The target was a DUF4279 domain-containing protein from Stenotrophomonas maltophilia, possibly a single domain of the full protein. The site lay across several of its β-strands and the neighbouring loops, and the design set against it was a largely helical minibinder of 89 residues. Nothing was measured in the lab, so every structure and every effect described here was computed.

Target sequence: MIEKTTYAISLRITHPDMDASLFEGELGLAPEIFYTAGDPKLAGNGREIGGVRKESFWCHAYSIEDGDELEASLDKLVMGLERKKDFLRRIAASGGRAEFFIGWFSSTNSGFVLKSRTLRHLADLDLDLSFDIYPS

Starting binder sequence: MAEVLKEAKKLADKTIKKVSKPGRKNPEFLADDLIGVSYDLIEKNPEVDEALKQKMVKEYEKLAEKHKVPLTSKAYQLLVKALAKVPFN

Structure prediction before any mutation:
């Protein structure tokens, strides 16, 4: 019986009113999903479900190489965002929030280390870490 | 009535499996997606009444727990509220 630990990383941005359709051009990353505050709520099947989005949202799902440790992947991704510092700072300064959203799936005891250098880079870019942990 | 509930369970199972992948979606999107599927089904089946809608929501909750993506209390309330407003036209 083989026990597995897997994870996924996405970059997520929320903002009270920014036009999320512009974030792809700012970041050079294609969104998996986005909407802008005031847009009608749509389900994944395209159907209007009533109400409007109360804030803007944007999400890019990263492709992660099998076998890479979480910290190594985060280091690469944060380094890839260094040239986008001004935009990310603008998100934070105007009431928004940017984060790496990490899904962590494990059926056994698991863990990881985040190096202080990587944490400093994240803080410098105003990037939070958010974990959604799925125990077996 | 039994056929509608069976179809609801099938569509919900597919939707929840899609969301259960780590890091893909959050519980808020699950509720939205289940609402969308339910609206399509109710539109096609005018015999759906409030009792059947409640059964549908209960089955969604069971399936979400089975797939380890449980509906939060907030998501559950959104689902119930949205389905209560769908007309039977």
């Amino acid at each position: 019986m083989i026990e597995k630990t897997t994870y996924a990383i996405s970059l997520r941005i929320t903002h009270p009113d920014m036009d999320a359709s512009l974030f792809e051009g700012e970041l050079g990353l294609a969104p998996e999903i986005f909407y802008t505050a005031g847009d009608p709520k749509l389900a994944g099947n395209g159907r209007e479900i009533g109400g409007v989005r109360k804030e803007s949202f944007w999400c890019h799902a990263y492709s992660i190489e099998d076998g890479d440790e979480l910290e190594a992947s985060l280091d690469k991704l944060v380094m890839g965002l260094e040239r986008k510092k001004d935009f990310l700072r603008r998100i934070a300064a105007s009431g928004g929030r940017a984060e790496f959203f990490i899904g962590w799936f494990s059926s056994t005891n698991s863990g990881f280390v985040l190096k202080s250098r990587t944490l400093r880079h994240l803080a410098d870019l105003d990037l939070d870490l958010s974990f959604d942990i799925y125990p077996s | 009535m039994a056929e509608v509930l069976k179809e609801a369970k099938k569509l919900a199972d597919k939707t929840i499996k899609k969301v259960s992948k780590p890091g893909r979606k959050n519980p808020e999107f699950l509720a939205d997606d289940l609402i969308g599927v339910s609206y399509d089904l109710i539109e096609k089946n005018p015999e759906v009444d409030e009792a059947l809608k409640q059964k549908m929501v209960k089955e969604y909750e069971k399936l979400a727990e089975k797939h380890k993506v449980p509906l939060t209390s907030k998501a559950y309330q959104l689902l119930v509220k949205a389905l209560a407003k769908v007309p039977f036209n």

In the starting model, the loop after the binder's first helix faced the strands. Its Pro22 rested on target Phe105, Arg24 paired with target Glu32, and Phe29 lay against target Ile33, Tyr35 and Phe57. The binder's second helix ran alongside the target loop bearing Gly44, Asn45, Arg47, Ile49 and Arg53, while binder Lys68 touched target Ser136. Each variant was built on the best design up to that point, which I call the parent sequence, and was compared with it.

The first edit, Asp33Ile, replaced an aspartate in the second helix that hydrogen-bonded to the backbone of target Gly44. The variant's predicted hold on the target was far looser than that of the parent sequence, and it could not be placed reliably. Isoleucine cannot accept a hydrogen bond, so it probably left that backbone without a partner and removed an anchor for the helix. Asp33 stayed.

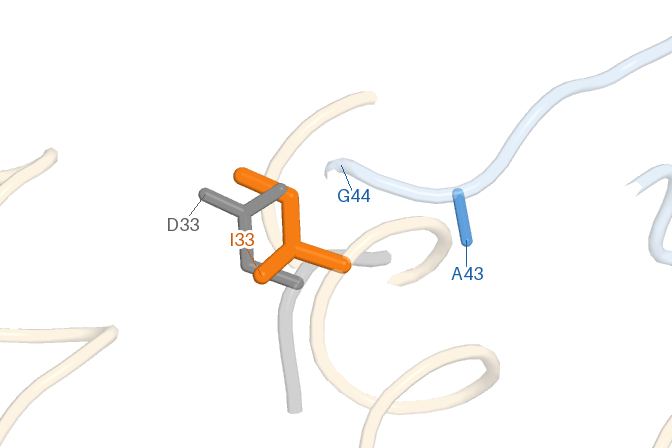
Asp33Ile beside target Ala43 and Gly44, with the old side chain in gray, the new one in orange and target residues in blue. Throughout, dashed lines are the polar contacts of just the one model drawn; the text follows the consensus of the predictions, so the two can differ.

Pro27Arg changed a binder loop residue that had no consistent contact with the target. Introducing it improved predicted binding. The arginine formed a salt bridge with target Asp132 and lay against Tyr134, so its length and positive charge apparently reached partners that proline could not. This variant became the parent sequence.

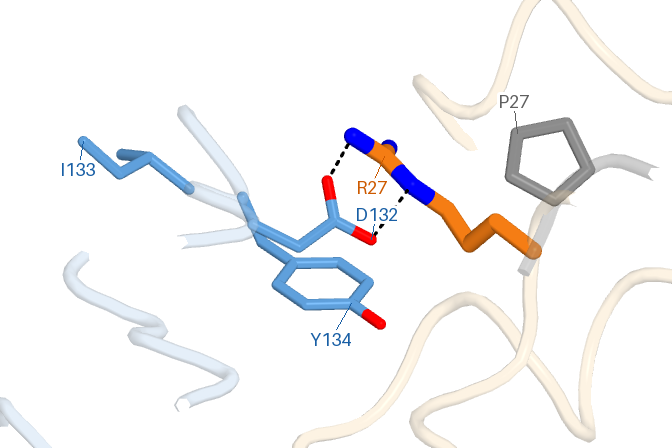
Pro27Arg with target Asp132, Ile133 and Tyr134.

Arg27Trp/Asp33Met/Tyr39Glu/Asp40Gln altered that arginine and the aspartate bonded to target Gly44. It also replaced Tyr39, which lay on target Arg47 and Ile49, and Asp40, which hydrogen-bonded to target Asn45 and paired with Arg47. In predicted binding, the variant was far inferior to the parent sequence, with no trustworthy binding geometry. The edits removed salt-bridging charges, an aromatic surface and the Gly44 partner all at once, so I could not apportion the blame. None was kept.

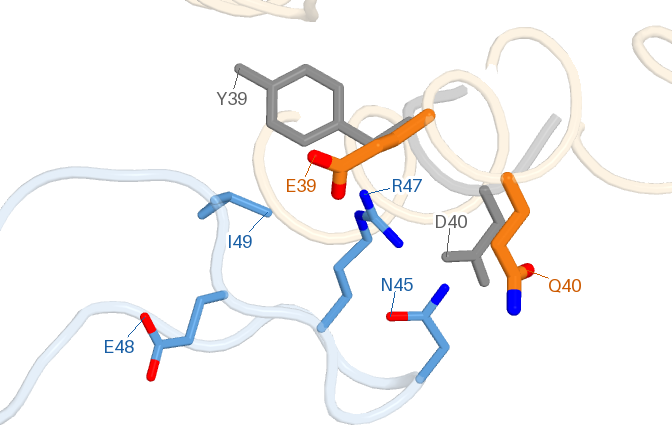
Tyr39Glu and Asp40Gln, laid onto the earlier design's pose, with target Asn45, Arg47, Glu48 and Ile49.

Lys25Arg exchanged a loop lysine, then resting on target Phe101, for another long, positive residue. It left predicted binding about where it was. The arginine only grazed target Ile33, Ala43 and Gly44, seemingly trading one modest contact for others of similar worth. The parent sequence was unchanged.

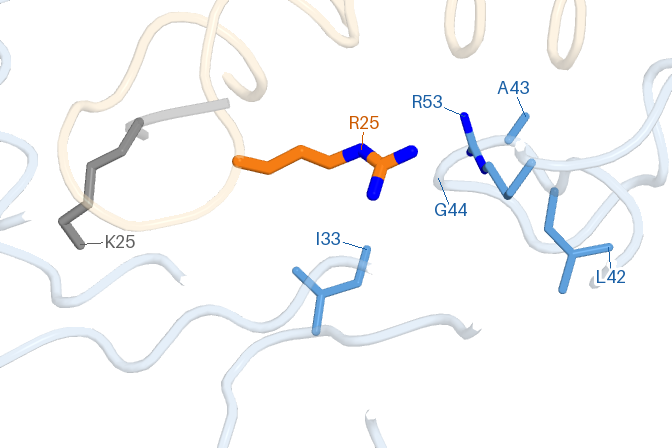
Lys25Arg, with the old binder laid onto the new pose, near target Ile33, Leu42, Ala43, Gly44 and Arg53.

Arg24Lys/Glu28Gln changed two loop residues. By this stage Arg24 only brushed target Glu32 and Tyr134, while Glu28 formed a salt bridge with target Arg12. The modelled grip was firmer than that of the parent sequence. Lys24 made no lasting contact, but Gln28 hydrogen-bonded to Arg12 and lay against target Phe57, and binder Val69 gained a contact with target Tyr134. A neutral amide may suit a spot between an arginine and an aromatic ring, although neither edit was tested alone. Both were carried forward.

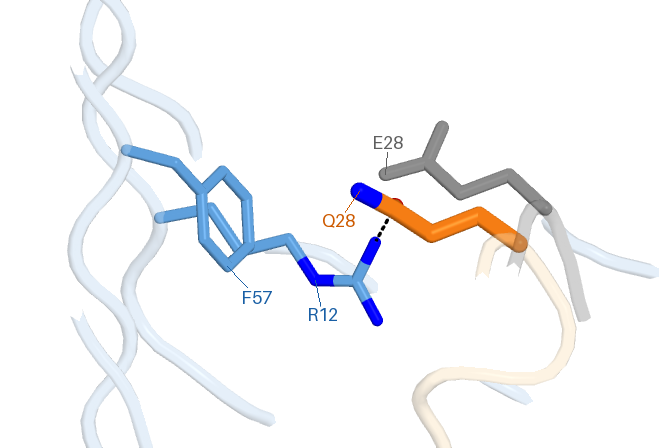
Glu28Gln with target Arg12 and Phe57.

Lys25Asn returned to position 25, where the lysine no longer had a stable partner. In this binder, the edit strengthened predicted binding. The asparagine hydrogen-bonded to target Ser10, Arg12 and Glu32, made a backbone hydrogen bond to Arg12, and sat against Cys59. Binder Gly23 also gained a backbone hydrogen bond to target Asp132. A short amide that both donates and accepts hydrogen bonds probably fitted this polar patch better than either long cation had, and may have helped to seat the whole loop. Asn25 joined the parent sequence.

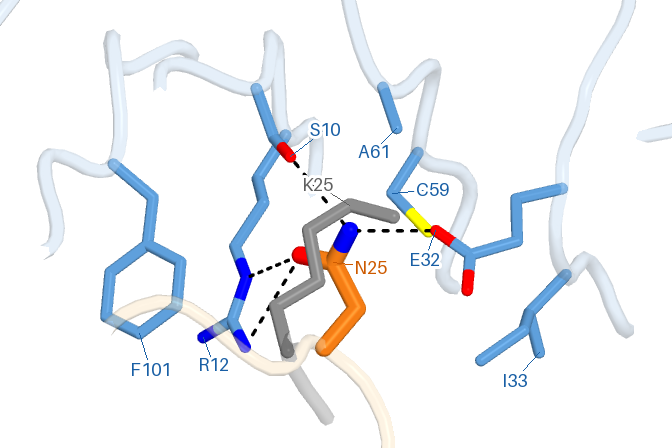
Lys25Asn among target Ser10, Arg12, Glu32, Ile33, Cys59, Ala61 and Phe101.

Asp32Glu/Glu50Lys lengthened the binder acid that lay on target Ile49 and paired with Arg53, and reversed a charge in the third helix that had no regular target contact. For binding, the variant was predicted to fall far below the parent sequence. Binder Glu32 kept both of the aspartate's contacts and Lys50 found none, yet the binder shifted and its Pro22 lost target Gly103, Trp104 and Tyr134. The contacts at the edited positions did not explain that movement. Both edits were dropped.

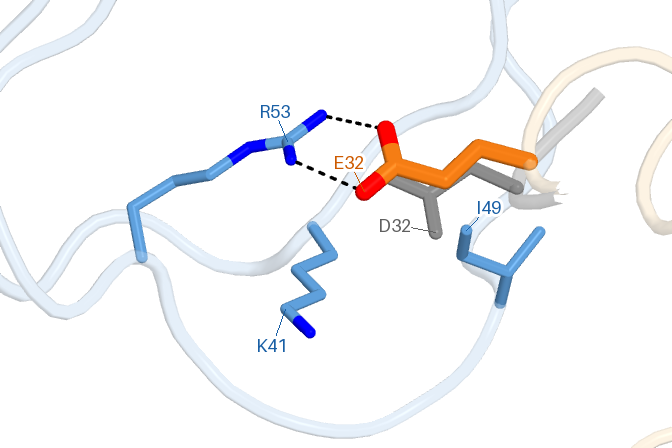
Asp32Glu with target Lys41, Ile49 and Arg53.

Glu43Gln took the charge off a residue in the second helix that formed a salt bridge with target Arg47. It shifted predicted binding unfavorably. The glutamine still hydrogen-bonded to Arg47, but binder Tyr39 lost its contact with target Ile49. Unlike the spot beside target Arg12, where an amide had been acceptable, this one seemed to need the full negative charge. Glu43 was retained.

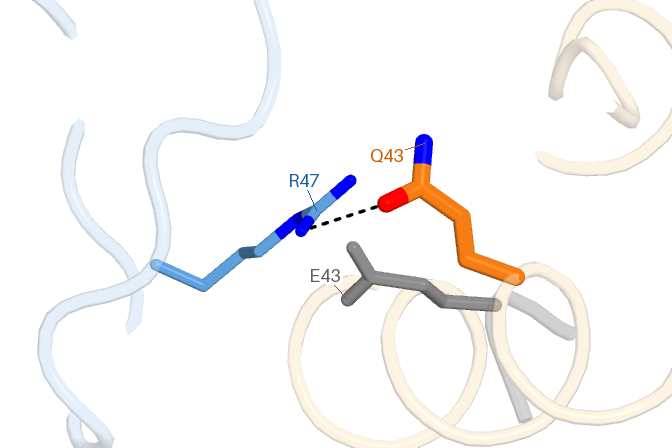
Glu43Gln with target Arg47.

Asn25Lys/Phe29Leu replaced the asparagine bonded to target Ser10, Arg12 and Glu32, along with the phenylalanine lying on target Ile33, Tyr35 and Phe57. The computed hold was much looser than that of the parent sequence. Lys25 merely rested on Phe57, and Leu29 reached only Tyr35. Binder Pro22 also lost target Trp104, and Gly23 lost its bond to target Asp132. Lysine was already known to be the poorer choice at 25, and the smaller leucine may have added to the loss. The variant was discarded.

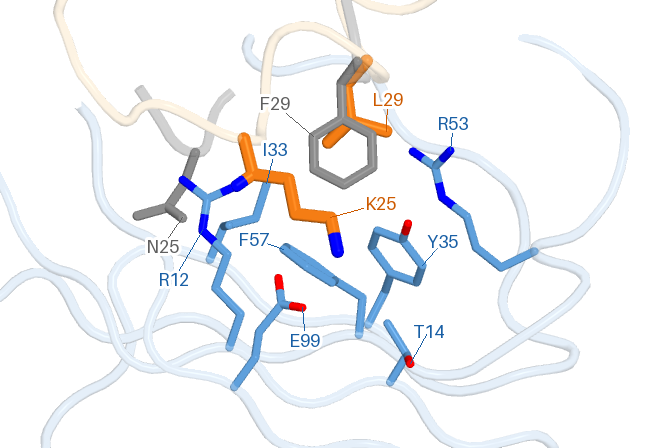
Asn25Lys and Phe29Leu with target Arg12, Ile33, Tyr35, Arg53 and Phe57.

Val19Asn put a polar side chain near the end of the first helix, where valine had only skimmed target Tyr134. The edit impaired predicted binding. Asn19 made no persistent contact, and binder Pro22 again lost target Trp104. So little direct contact was at stake that I suspected an indirect effect, with valine helping to position the loop that follows. Val19 remained.

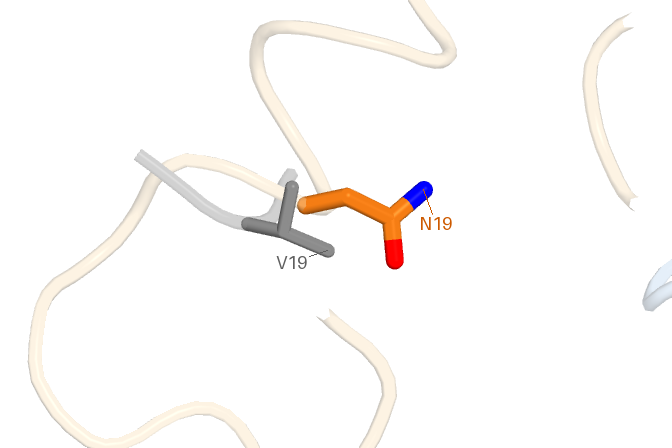
Val19Asn, with no target residue close enough to be drawn.

Gly23Leu added a side chain where the binder's backbone hydrogen-bonded to target Asp132. The variant was expected to bind far less well than the parent sequence. Leucine did contact target Tyr7, Ala8 and Gly103, but the backbone bond disappeared, as did the contact between binder Pro22 and target Trp104. Glycine probably let the loop approach closely or adopt a shape that leucine could not, and the new hydrophobic contacts did not compensate. The glycine was kept.

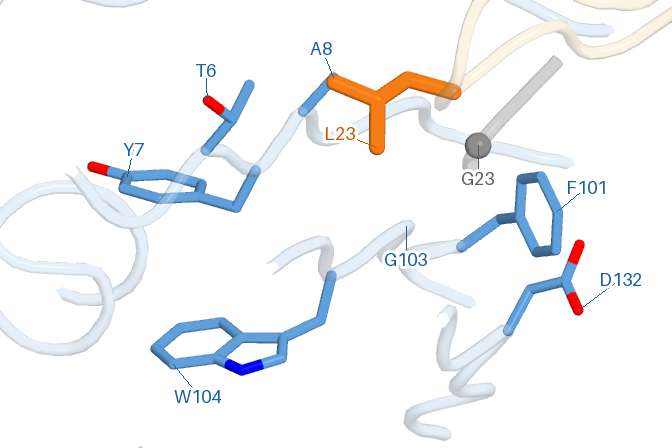
Gly23Leu with target Tyr7, Ala8, Phe101, Gly103, Trp104 and Asp132.

Gly36Ala added a methyl group in the second helix, at a residue whose backbone hydrogen-bonded to target Asn45. Placed in the parent sequence, it lowered predicted binding. The alanine touched target Arg47, but both this position and binder Asp40 lost their hydrogen bonds to Asn45. Alanine usually stabilizes a helix better than glycine does, but here even a methyl seemed to crowd the target's loop. The edit was not taken up.

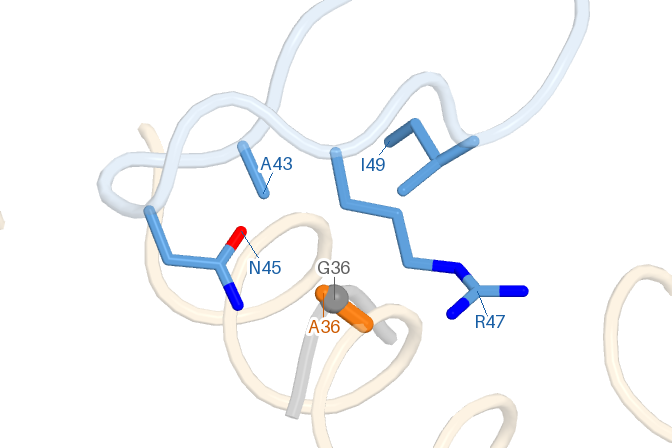
Gly36Ala with target Ala43, Asn45, Arg47 and Ile49.

Phe29Gln changed only the ring that lay on target Ile33, Tyr35 and Phe57. The predicted grip was far weaker than that of the parent sequence. Glutamine made just glancing contact with target Ile33, Tyr35 and Arg53. Although binder Asn25 gained some packing against target Arg12, Pro22 lost target Trp104 and Gly23 lost its bond to target Asp132. Together with the leucine variant, this suggested that a broad aromatic ring was needed to cover the hydrophobic patch and steady the loop. Phe29 stayed.

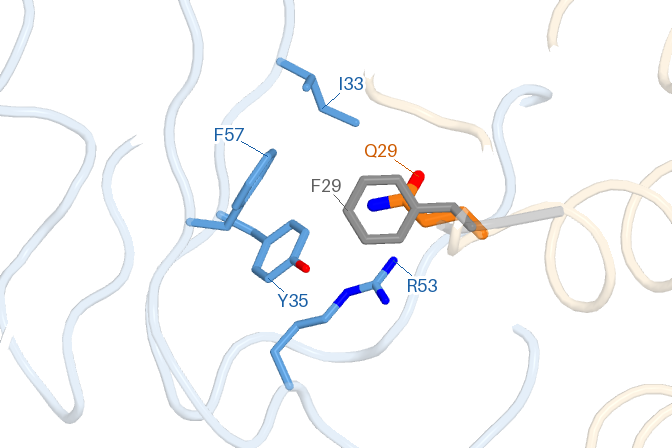
Phe29Gln with target Ile33, Tyr35, Arg53 and Phe57.

Ser20Pro/Phe29Pro/Ile35Met/Lys68Arg replaced the same phenylalanine together with Ile35, which lay on target Ile49. Of the other residues changed, Ser20 lightly touched target Tyr134, and Lys68 brushed Tyr134 and Ser136. The combination greatly impaired predicted binding and gave no dependable model of the complex. Losing the ring may have been enough, and the prolines could also have distorted the backbone, but the effects could not be separated. All four edits were set aside.

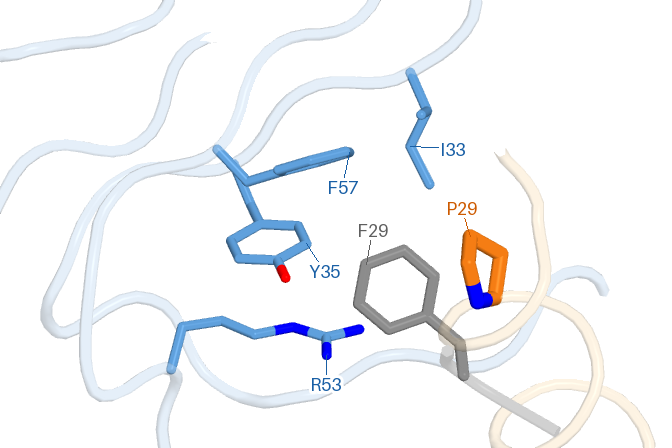
Phe29Pro with target Ile33, Tyr35, Arg53 and Phe57.

Asn25Lys/Tyr39Leu changed the asparagine at the target's polar patch and the tyrosine resting on target Arg47 and Ile49. As a binder, this variant was predicted to be inferior to the parent sequence. Leu39 kept both of the tyrosine's partners, whereas Lys25 had no settled contact, and binder Pro22 came away from target Gly103, Trp104 and Tyr134. Giving up Asn25 could plausibly account for the decline, which left the worth of leucine at 39 unresolved. Neither edit was retained.

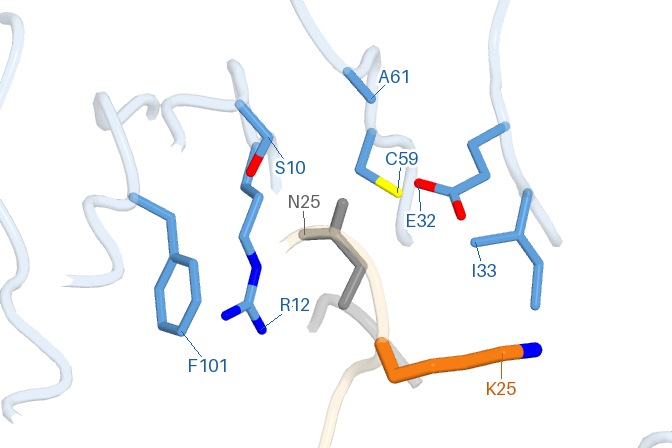
Asn25Lys with target Ser10, Arg12, Glu32, Ile33, Cys59, Ala61 and Phe101.

Ser20Glu/Asp32Glu/Val37Ile/Gln77Lys revisited the binder aspartate that met target Ile49 and Arg53. The other positions were peripheral: Ser20 grazed target Tyr134, Val37 grazed target Asn45, and Gln77, in the fourth helix, had no regular contact. Together the edits shifted predicted binding favorably. Each new residue had the same contacts as the one it replaced, and the only addition was binder Pro22 against target Asp132, so the contacts explained little and no single edit earned the credit. Glutamate at 32 was evidently tolerated here, which suggested that its earlier poor showing came from Glu50Lys or from that particular combination. All four edits were carried forward.

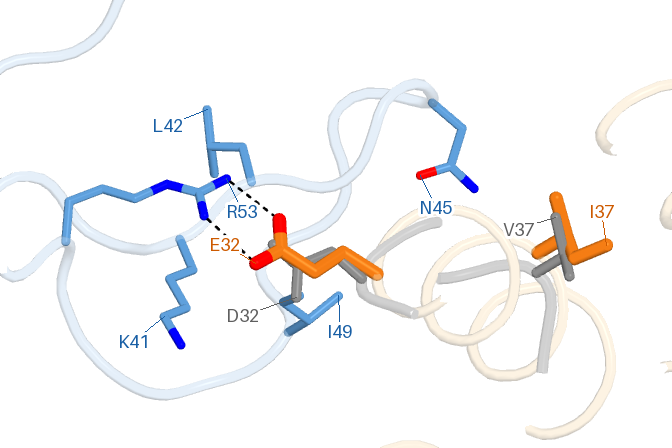
Asp32Glu and Val37Ile with target Lys41, Leu42, Asn45, Ile49 and Arg53.

That variant was the best design overall, with a confidently modelled interface and far better predicted binding than the start. It carried Ser20Glu/Arg24Lys/Lys25Asn/Pro27Arg/Glu28Gln/Asp32Glu/Val37Ile/Gln77Lys.

Final binder sequence: MAEVLKEAKKLADKTIKKVEKPGKNNRQFLAEDLIGISYDLIEKNPEVDEALKQKMVKEYEKLAEKHKVPLTSKAYKLLVKALAKVPFN

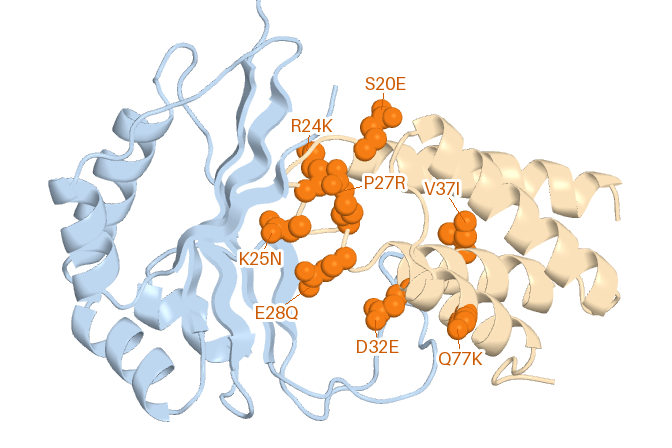
The whole final complex, with the target in pale blue, the binder in pale orange and the side chains that differ from the start as orange spheres.

Against the target's strands, the predictions favored a closely seated binder loop. Pro22 lay on target Gly103, Trp104, Phe105, Asp132 and Tyr134, and its contact with Trp104 was lost in many of the weaker variants. The loop did best with glycine at 23 and arginine at 27, both engaging target Asp132, and with an aromatic ring at 29 over target Ile33, Tyr35 and Phe57. Position 25 called for a short amide, which in the final model bonded to target Ser10 and Glu32. Glutamine at 28 served target Arg12, though its own contribution was never isolated.

Along the second helix, the predictions favored acidic residues at the binder's 32, 40 and 43 facing target Arg53 and Arg47, with the clearest evidence at 43. They also favored aspartate at 33 for the backbone of target Gly44 and glycine at 36 beside target Asn45, while Ile35 and Tyr39 supplied hydrophobic cover for target Ile49. The changes to avoid, on these predictions, were a side chain at either glycine, a hydrophobic residue at 33, a neutral one at 43, a long cation at 25, asparagine in place of Val19, and loss of the ring at 29.